Nanobody design against a Marinimicrobia response regulatory domain

A phenylalanine on a strand, the site's only aromatic residue, lay beside a helix bearing small and acidic side chains. The target was a response regulatory domain-containing protein from a Marinimicrobia bacterium, and the binder was a 116-residue nanobody. All structures and outcomes here were computed predictions, with nothing measured at the bench.

Target sequence: MSNIYLYTNDVELGTKLTDRLLQLDHSTKFLDSLAALADENSLVVVDLDDSEATPDTIKALKLKYPDLRLIGFMTQIQKQLRDDYRRSGCEMVYLRSALIKNPDSILLEDDRK

Starting nanobody: EVQLVESGGGLVQAGGSLRLSCAASGSISSIAIMGWYRQAPGKQRVVVASIFYGEKILYSNSVKGRFTISRDNAKNTVYLQMNSLKPEDTAVYYCWLFLRGRKSYWGQGTQVTVSS

Backbone model:
Amino acid sequence: MSNIYLYTNDVELGTKLTDRLLQLDHSTKFLDSLAALADENSLVVVDLDDSEATPDTIKALKLKYPDLRLIGFMTQIQKQLRDDYRRSGCEMVYLRSALIKNPDSILLEDDRK
Amino acid sequence: EVQLVESGGGLVQAGGSLRLSCAASGSISSIAIMGWYRQAPGKQRVVVASIFYGEKILYSNSVKGRFTISRDNAKNTVYLQMNSLKPEDTAVYYCWLFLRGRKSYWGQGTQVTVSS
């Protein structure tokens, strides 16, 4: 059983992700703070527009929990910032509007092993 | 099976308040998500407030600080308290519930009209 955590204050995305993940029998929970994460073998979906989210915060989470899977989303893709997040430990960074249209995207495995 | 009946809509002046109610025919304690959507004329239906399992509540930026979603399990009722109403809040408001077992339910909608 894999747990999926959502770190976002975005009601539209949060509702669509939670709805779809529950349809697919995934356990989901919201995080009030990235620092509150204690599940080292989980998937965390991070709203990268949120003020707590920075490349340093992501890097620190990945250092603390090396097996943690991190996926981000942002309202507008800024190439340098997206690349910074990917180097810091986000395996994917999605455009918000694309993720709303296809929330199943967060379930894709990273196949660059 | 759940049936949803909305009430509390109407005409109100800008700055006024309304409380929408959504009475459910079954227990709402098993609901994984409950929400209020609205659809303005010519626009898409959008979520304005949701309660998630574990009591997490989110609001759209356009209603934060003015609207409060809540529930009363004893009455099987979900509420939307709408304060400081603006003409841009004019819409048909829909209650929406998502139950464990992958079923969602919509109310019939209630009109809210905010005059300037």

Numbering ran sequentially along each chain, with no antibody scheme. The target's helix ran through V11, T15, T18, D19, L22 and Q23, with T28 and F30 on the strand and N9, D25 and D32 in loops. Each step mutated the nanobody and was compared with the parent sequence, the best design up to that point.

Step 1 changed S to Y at position 50, Y to K at position 59 and R to K at position 102. S50 had hydrogen bonded to target T15, Y59 had grazed N9 and V11, and R102 had engaged Q23 and formed a salt bridge with D25. For this variant, the interface was predicted to bind far worse. No reliable pose emerged. Tyrosine may have crowded the helix, though any of the mutations could have been responsible.

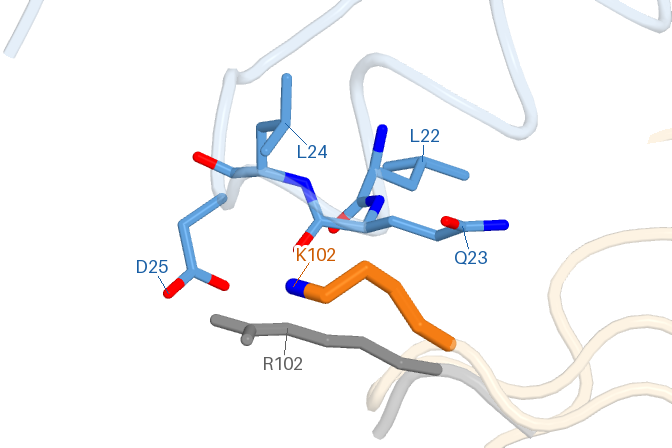
R to K at position 102, overlaid on the parent pose near target L22 to D25, with the old side chain gray, the new one orange and target residues blue. The close-ups each come from a single predicted structure, whose polar contacts are dashed; the text follows the consensus of the predictions, so the two can differ.

Step 2 changed S to K at position 50, L to M at position 58 and F to I at position 98. Besides the S50 bond to target T15, this involved L58, which lay against N9, V11 and F30, and F98, which covered D19, L22 and Q23. Where these mutations were made, predicted affinity fell steeply. The binder could not be placed with confidence, possibly because a long, charged lysine fitted poorly in the serine's space.

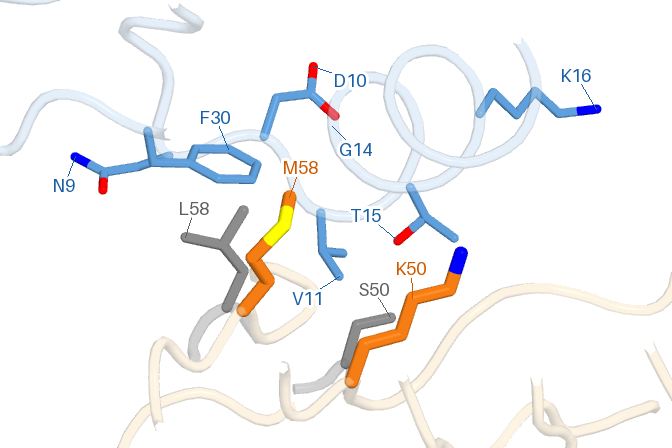
L to M at position 58 and S to K at position 50, overlaid on the parent pose near target V11, T15 and F30.

Step 3 changed F to W at position 52, in CDR2. F52 had nestled among target G14, T15, T18 and F30. With tryptophan included, the binder was expected to fall far short of the parent sequence. Its pose was uncertain. Glycine's lack of a side chain leaves room for a ring against a helix, and this space probably suited a phenyl group but not the larger indole.

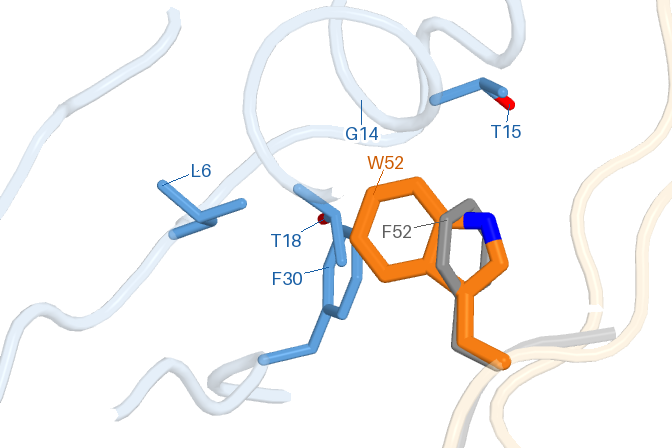
F to W at position 52, overlaid on the parent pose among target G14, T15, T18 and F30.

Step 4 changed S to G at position 50, removing the hydroxyl that had bonded to target T15. The modeled complex suggested much looser binding than for the parent sequence. No dependable pose remained. In this background, the interface may have relied on the hydrogen bond or on serine holding the backbone more firmly than glycine.

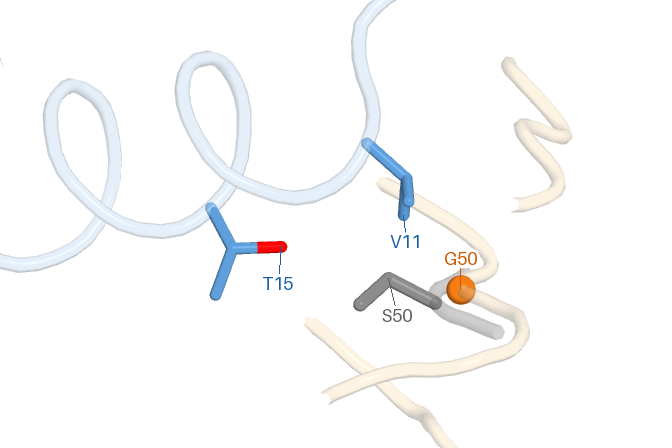
S to G at position 50, beside target V11 and T15.

Step 5 changed L to P at position 58, where leucine had rested on target N9, V11 and F30. For the proline variant, the interface was predicted to bind far worse, and no convincing complex formed. Proline has less reach and lacks a backbone NH, so it could have both uncovered this patch and distorted the binder's strand.

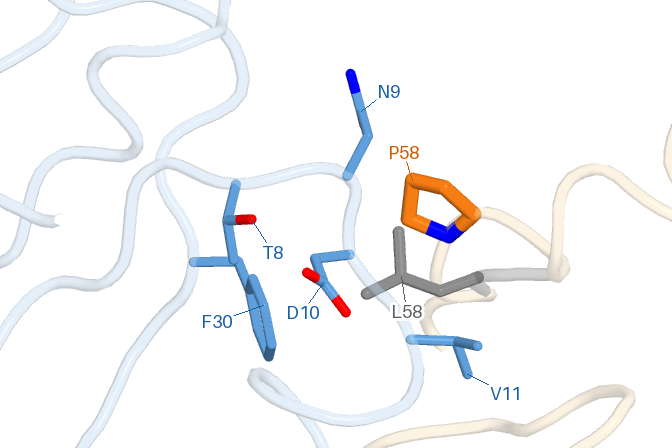
L to P at position 58, overlaid on the parent pose near target N9, V11 and F30.

Step 6 changed A to P at position 32, F to K at position 52 and F to I at position 98. Binder A32 had only brushed target L22, while the phenylalanines had sat by G14 and F30 and over D19 to Q23, respectively. Where these mutations were made, computed affinity dropped sharply. The pose was unresolved. Putting a charge in place of the well-packed F52 ring was a plausible cause, although it was not isolated.

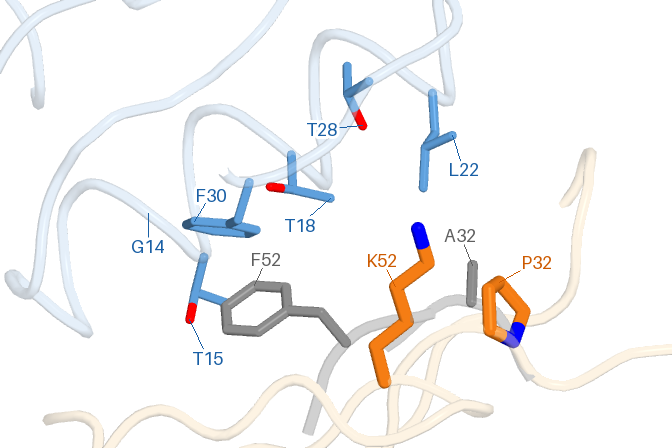
F to K at position 52 and A to P at position 32, overlaid on the parent pose near target G14, T18, L22 and F30.

Step 7 changed G to Q at position 101, a CDR3 residue with no consistent target contact. With glutamine included, the binder was expected to outbind the parent sequence, and it became the new parent. Q101 made no lasting contact either, but binder Y53 gained a hydrogen bond to the backbone of target T28. The contacts did not directly explain the gain; replacing a flexible glycine may have steadied the loop.

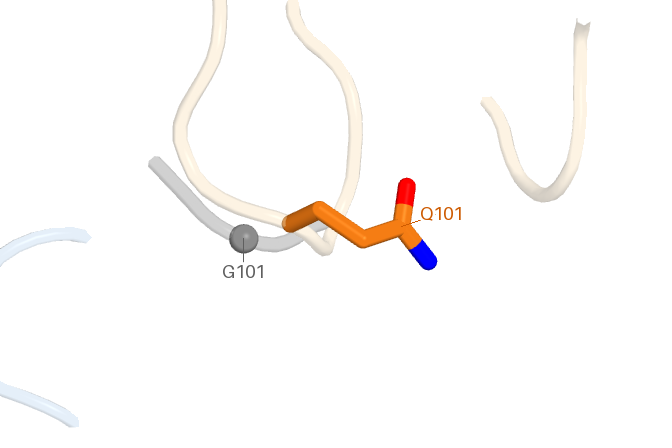
G to Q at position 101, with no target residue close enough to be drawn.

Step 8 changed I to V at position 33, Y to T at position 53 and R to G at position 102. I33 had leaned on target T18 and D19, Y53 on T18, L22 and T28, and R102 had paired with D25. The modeling suggested that these mutations greatly loosened binding. It yielded no trustworthy pose. Every replacement was smaller, so the combined loss of packing and a salt bridge was probably too much.

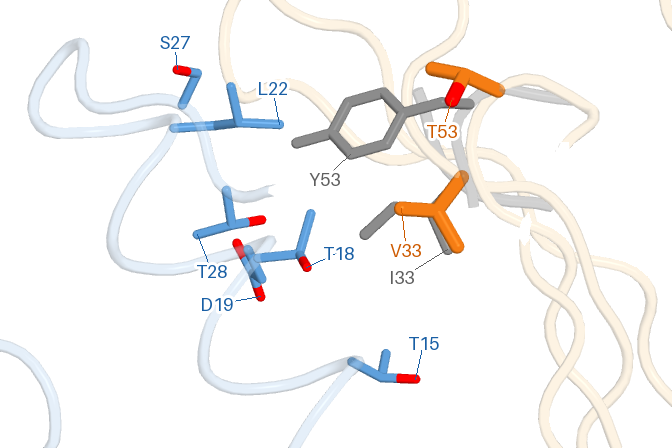
Y to T at position 53 and I to V at position 33, near target T18, D19, L22 and T28.

Step 9 changed Y to F at position 53, I to T at position 57 and F to K at position 98. Y53 had bonded to the target's T28 backbone, I57 had made no regular contact, and F98 had covered D19 and L22. For this variant, the interface was predicted to bind better, and all three mutations were carried forward. K98 still lay against D19 and L22, adding a salt bridge to D19 and a hydrogen bond to Q23, while F53 and T57 had no stable contacts. Lysine likely suited this spot because its carbon chain can pack on leucine while its tip meets aspartate, though it was not tested alone.

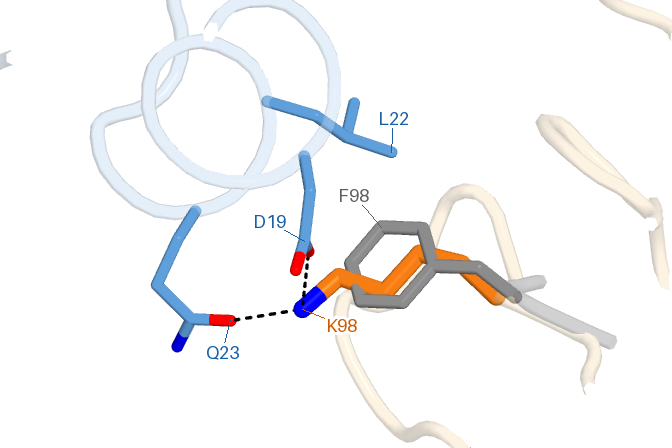
F to K at position 98, beside target D19, L22 and Q23.

Step 10 changed S to Q at position 50, W to E at position 96 and R to L at position 102. S50 had bonded to target T15, W96 had covered T15 and D19, and R102 had reached Q23 and D25. Where these mutations were made, predicted affinity fell a long way. Q50 kept the T15 bond and touched V11, and F53 settled on T18, T28 and F30. However, E96 lost contact, L102 met L22 and Q23 without a salt bridge, and K98 let go of L22 and Q23. Removing a positive charge and adding a negative one probably clashed with this acidic surface.

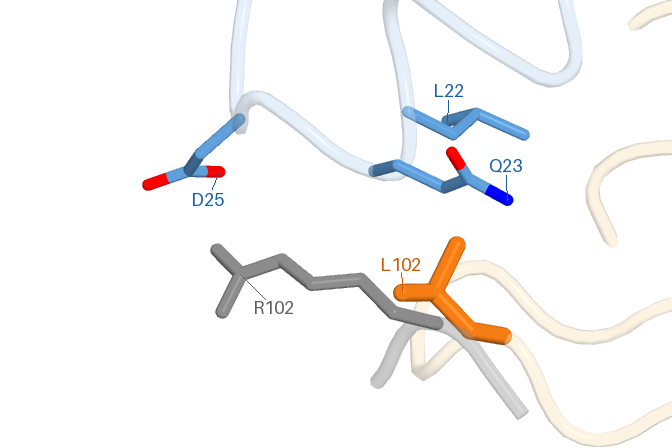
R to L at position 102, beside target L22, Q23 and D25.

Step 11 changed L to G at position 58, K to Y at position 98 and R to H at position 102. L58 had covered target V11 and F30, while K98 and R102 had paired with D19 and D25. With these mutations included, the binder was expected to badly underperform the parent sequence. No credible pose was found. Tyrosine and a mostly neutral histidine were unlikely to maintain the salt bridges, and glycine offered no side chain for packing.

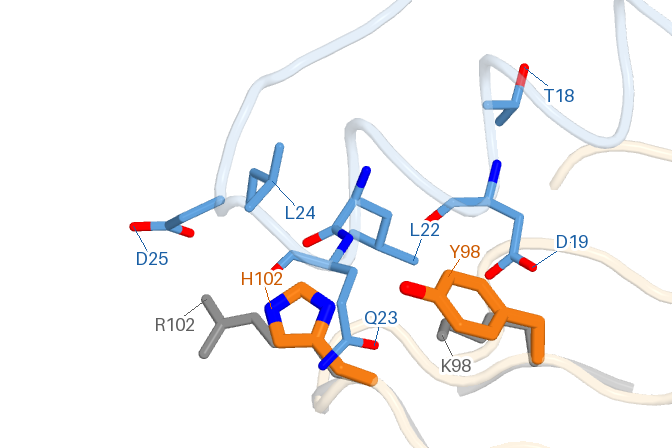
K to Y at position 98 and R to H at position 102, overlaid on the parent pose near target D19, L22, Q23 and D25.

Step 12 changed I to A at position 31, A to L at position 32 and R to S at position 100. Binder I31 had made no steady contact, and A32 and R100 had only skimmed target L22. The modeled complex suggested tighter binding, and this variant became the parent sequence. L32, I33 and Q101 now gathered against L22, while A31 and S100 stayed clear of the target. R102 traded packing on Q23 for a bond to its backbone, W96 left T15, and K98 lost its Q23 bond. Fuller burial of the hydrophobic L22 probably outweighed those losses, though no single mutation could be credited.

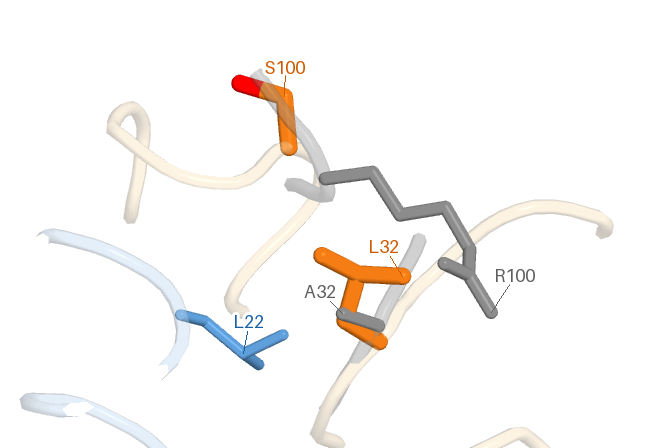
A to L at position 32 and R to S at position 100, around target L22.

Step 13 changed L to S at position 58, K to Q at position 98 and R to K at position 102. The old residues had supplied the packing on target N9, V11 and F30 and the salt bridges to D19 and D25. For this variant, the interface was predicted to bind far worse, with no settled pose. Lysine preserved the charge at 102, but losing both a nonpolar contact and the charge facing D19 may have been decisive.

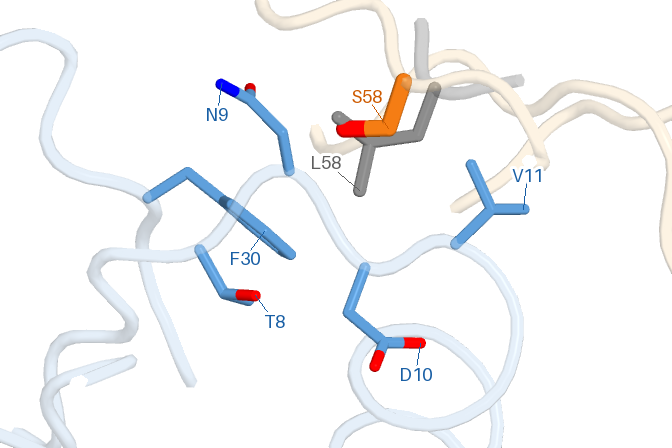
L to S at position 58, near target N9, V11 and F30.

Step 14 changed F to L at position 53. In the current parent, F53 lay across target T18, L22 and T28. Where leucine was substituted, predicted affinity was about preserved, and the parent sequence was retained. L53 made no persistent contact, which suggested that the ring's packing contributed little.

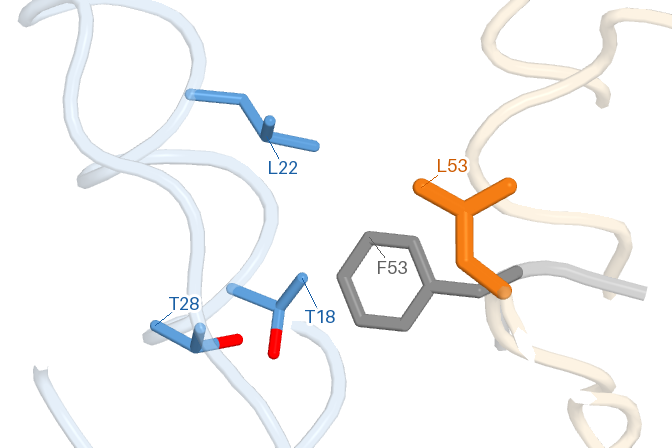
F to L at position 53, near target T18, L22 and T28.

Step 15 changed F to Y at position 52, L to D at position 58 and Y to M at position 59. F52 and L58 had flanked target F30, and Y59 had lightly touched N9 and V11. With these mutations included, the binder was expected to trail far behind the parent sequence. Its placement was unreliable. A hydroxyl in the snug space by G14 and a carboxylate against V11 and F30 could each have been costly.

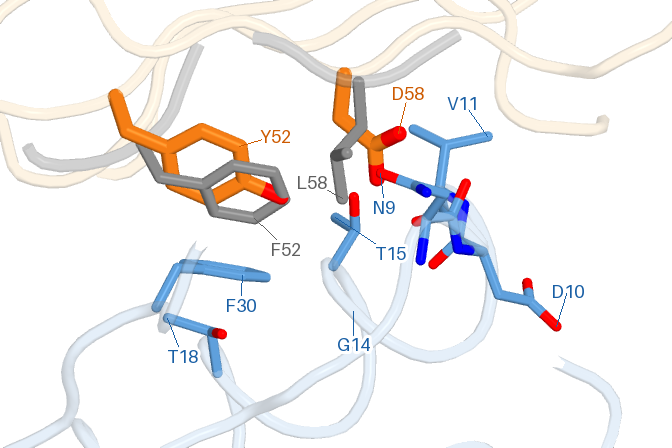
F to Y at position 52 and L to D at position 58, overlaid on the parent pose near target V11, G14, T18 and F30.

Step 16 again changed S to G at position 50, where serine still bonded to target T15. The modeled complex suggested essentially unchanged binding, and the parent sequence stayed. G50 only grazed V11, and F53 gained contact with F30. Since the same mutation had been very damaging in step 4, the contacts acquired in between may have made the serine dispensable.

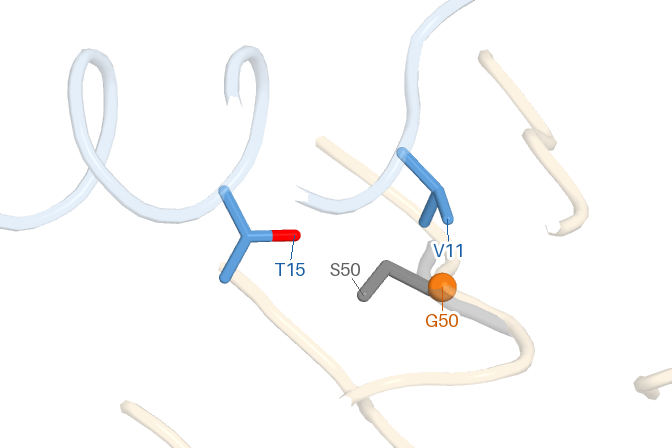
S to G at position 50 in the later parent, beside target V11 and T15.

Step 17 changed L to Q at position 32, F to R at position 53 and L to I at position 58. Binder L32 had rested on target L22, F53 on T18, L22 and T28, and L58 on N9, V11 and F30. For this variant, the interface was predicted to bind worse, and it was not kept. Q32 and I58 retained their predecessors' partners, but R53 found none. Q101 gained a hydrogen bond to D25, while R102 lost its bond to the Q23 backbone. More polar surroundings for L22 were a likely reason, although the mutations were not separated.

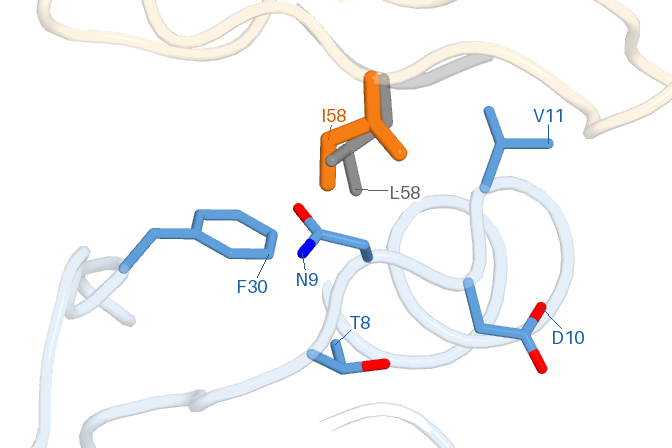
L to I at position 58, near target N9, V11 and F30.

The best design overall came from step 12 and carried the mutations of steps 7, 9 and 12. It had a confidently modeled interface and was predicted to bind far better than the starting nanobody.

Best design: EVQLVESGGGLVQAGGSLRLSCAASGSISSALIMGWYRQAPGKQRVVVASIFFGEKTLYSNSVKGRFTISRDNAKNTVYLQMNSLKPEDTAVYYCWLKLSQRKSYWGQGTQVTVSS

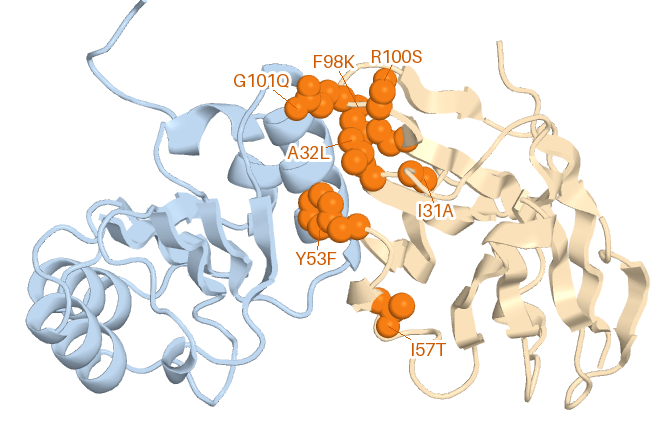
The whole final complex, with the target pale blue, the binder pale orange and side chains that differ from the start as orange spheres.

The predictions favored a nonpolar core with positive charges at its edges. On the binder, that meant phenylalanine at 52 against target G14, T15, T18 and F30, leucine at 58 over V11 and F30, and L32 and I33 around L22. K98 and R102 met target D19 and D25, and W96 also lay on D19. Binder V47, on target V11 and E12, and K56, paired with target D32, were never varied.

Position 53 tolerated leucine, and position 50 accepted glycine only in the improved background, leaving serine the safer choice. Glutamine was preferred to glycine at 101. The clearest things to avoid were tryptophan at 52 and proline at 58. Evidence from combined mutations also argued against large residues at 50, small or polar ones at 58, an acid at 96, and giving up K98 or R102.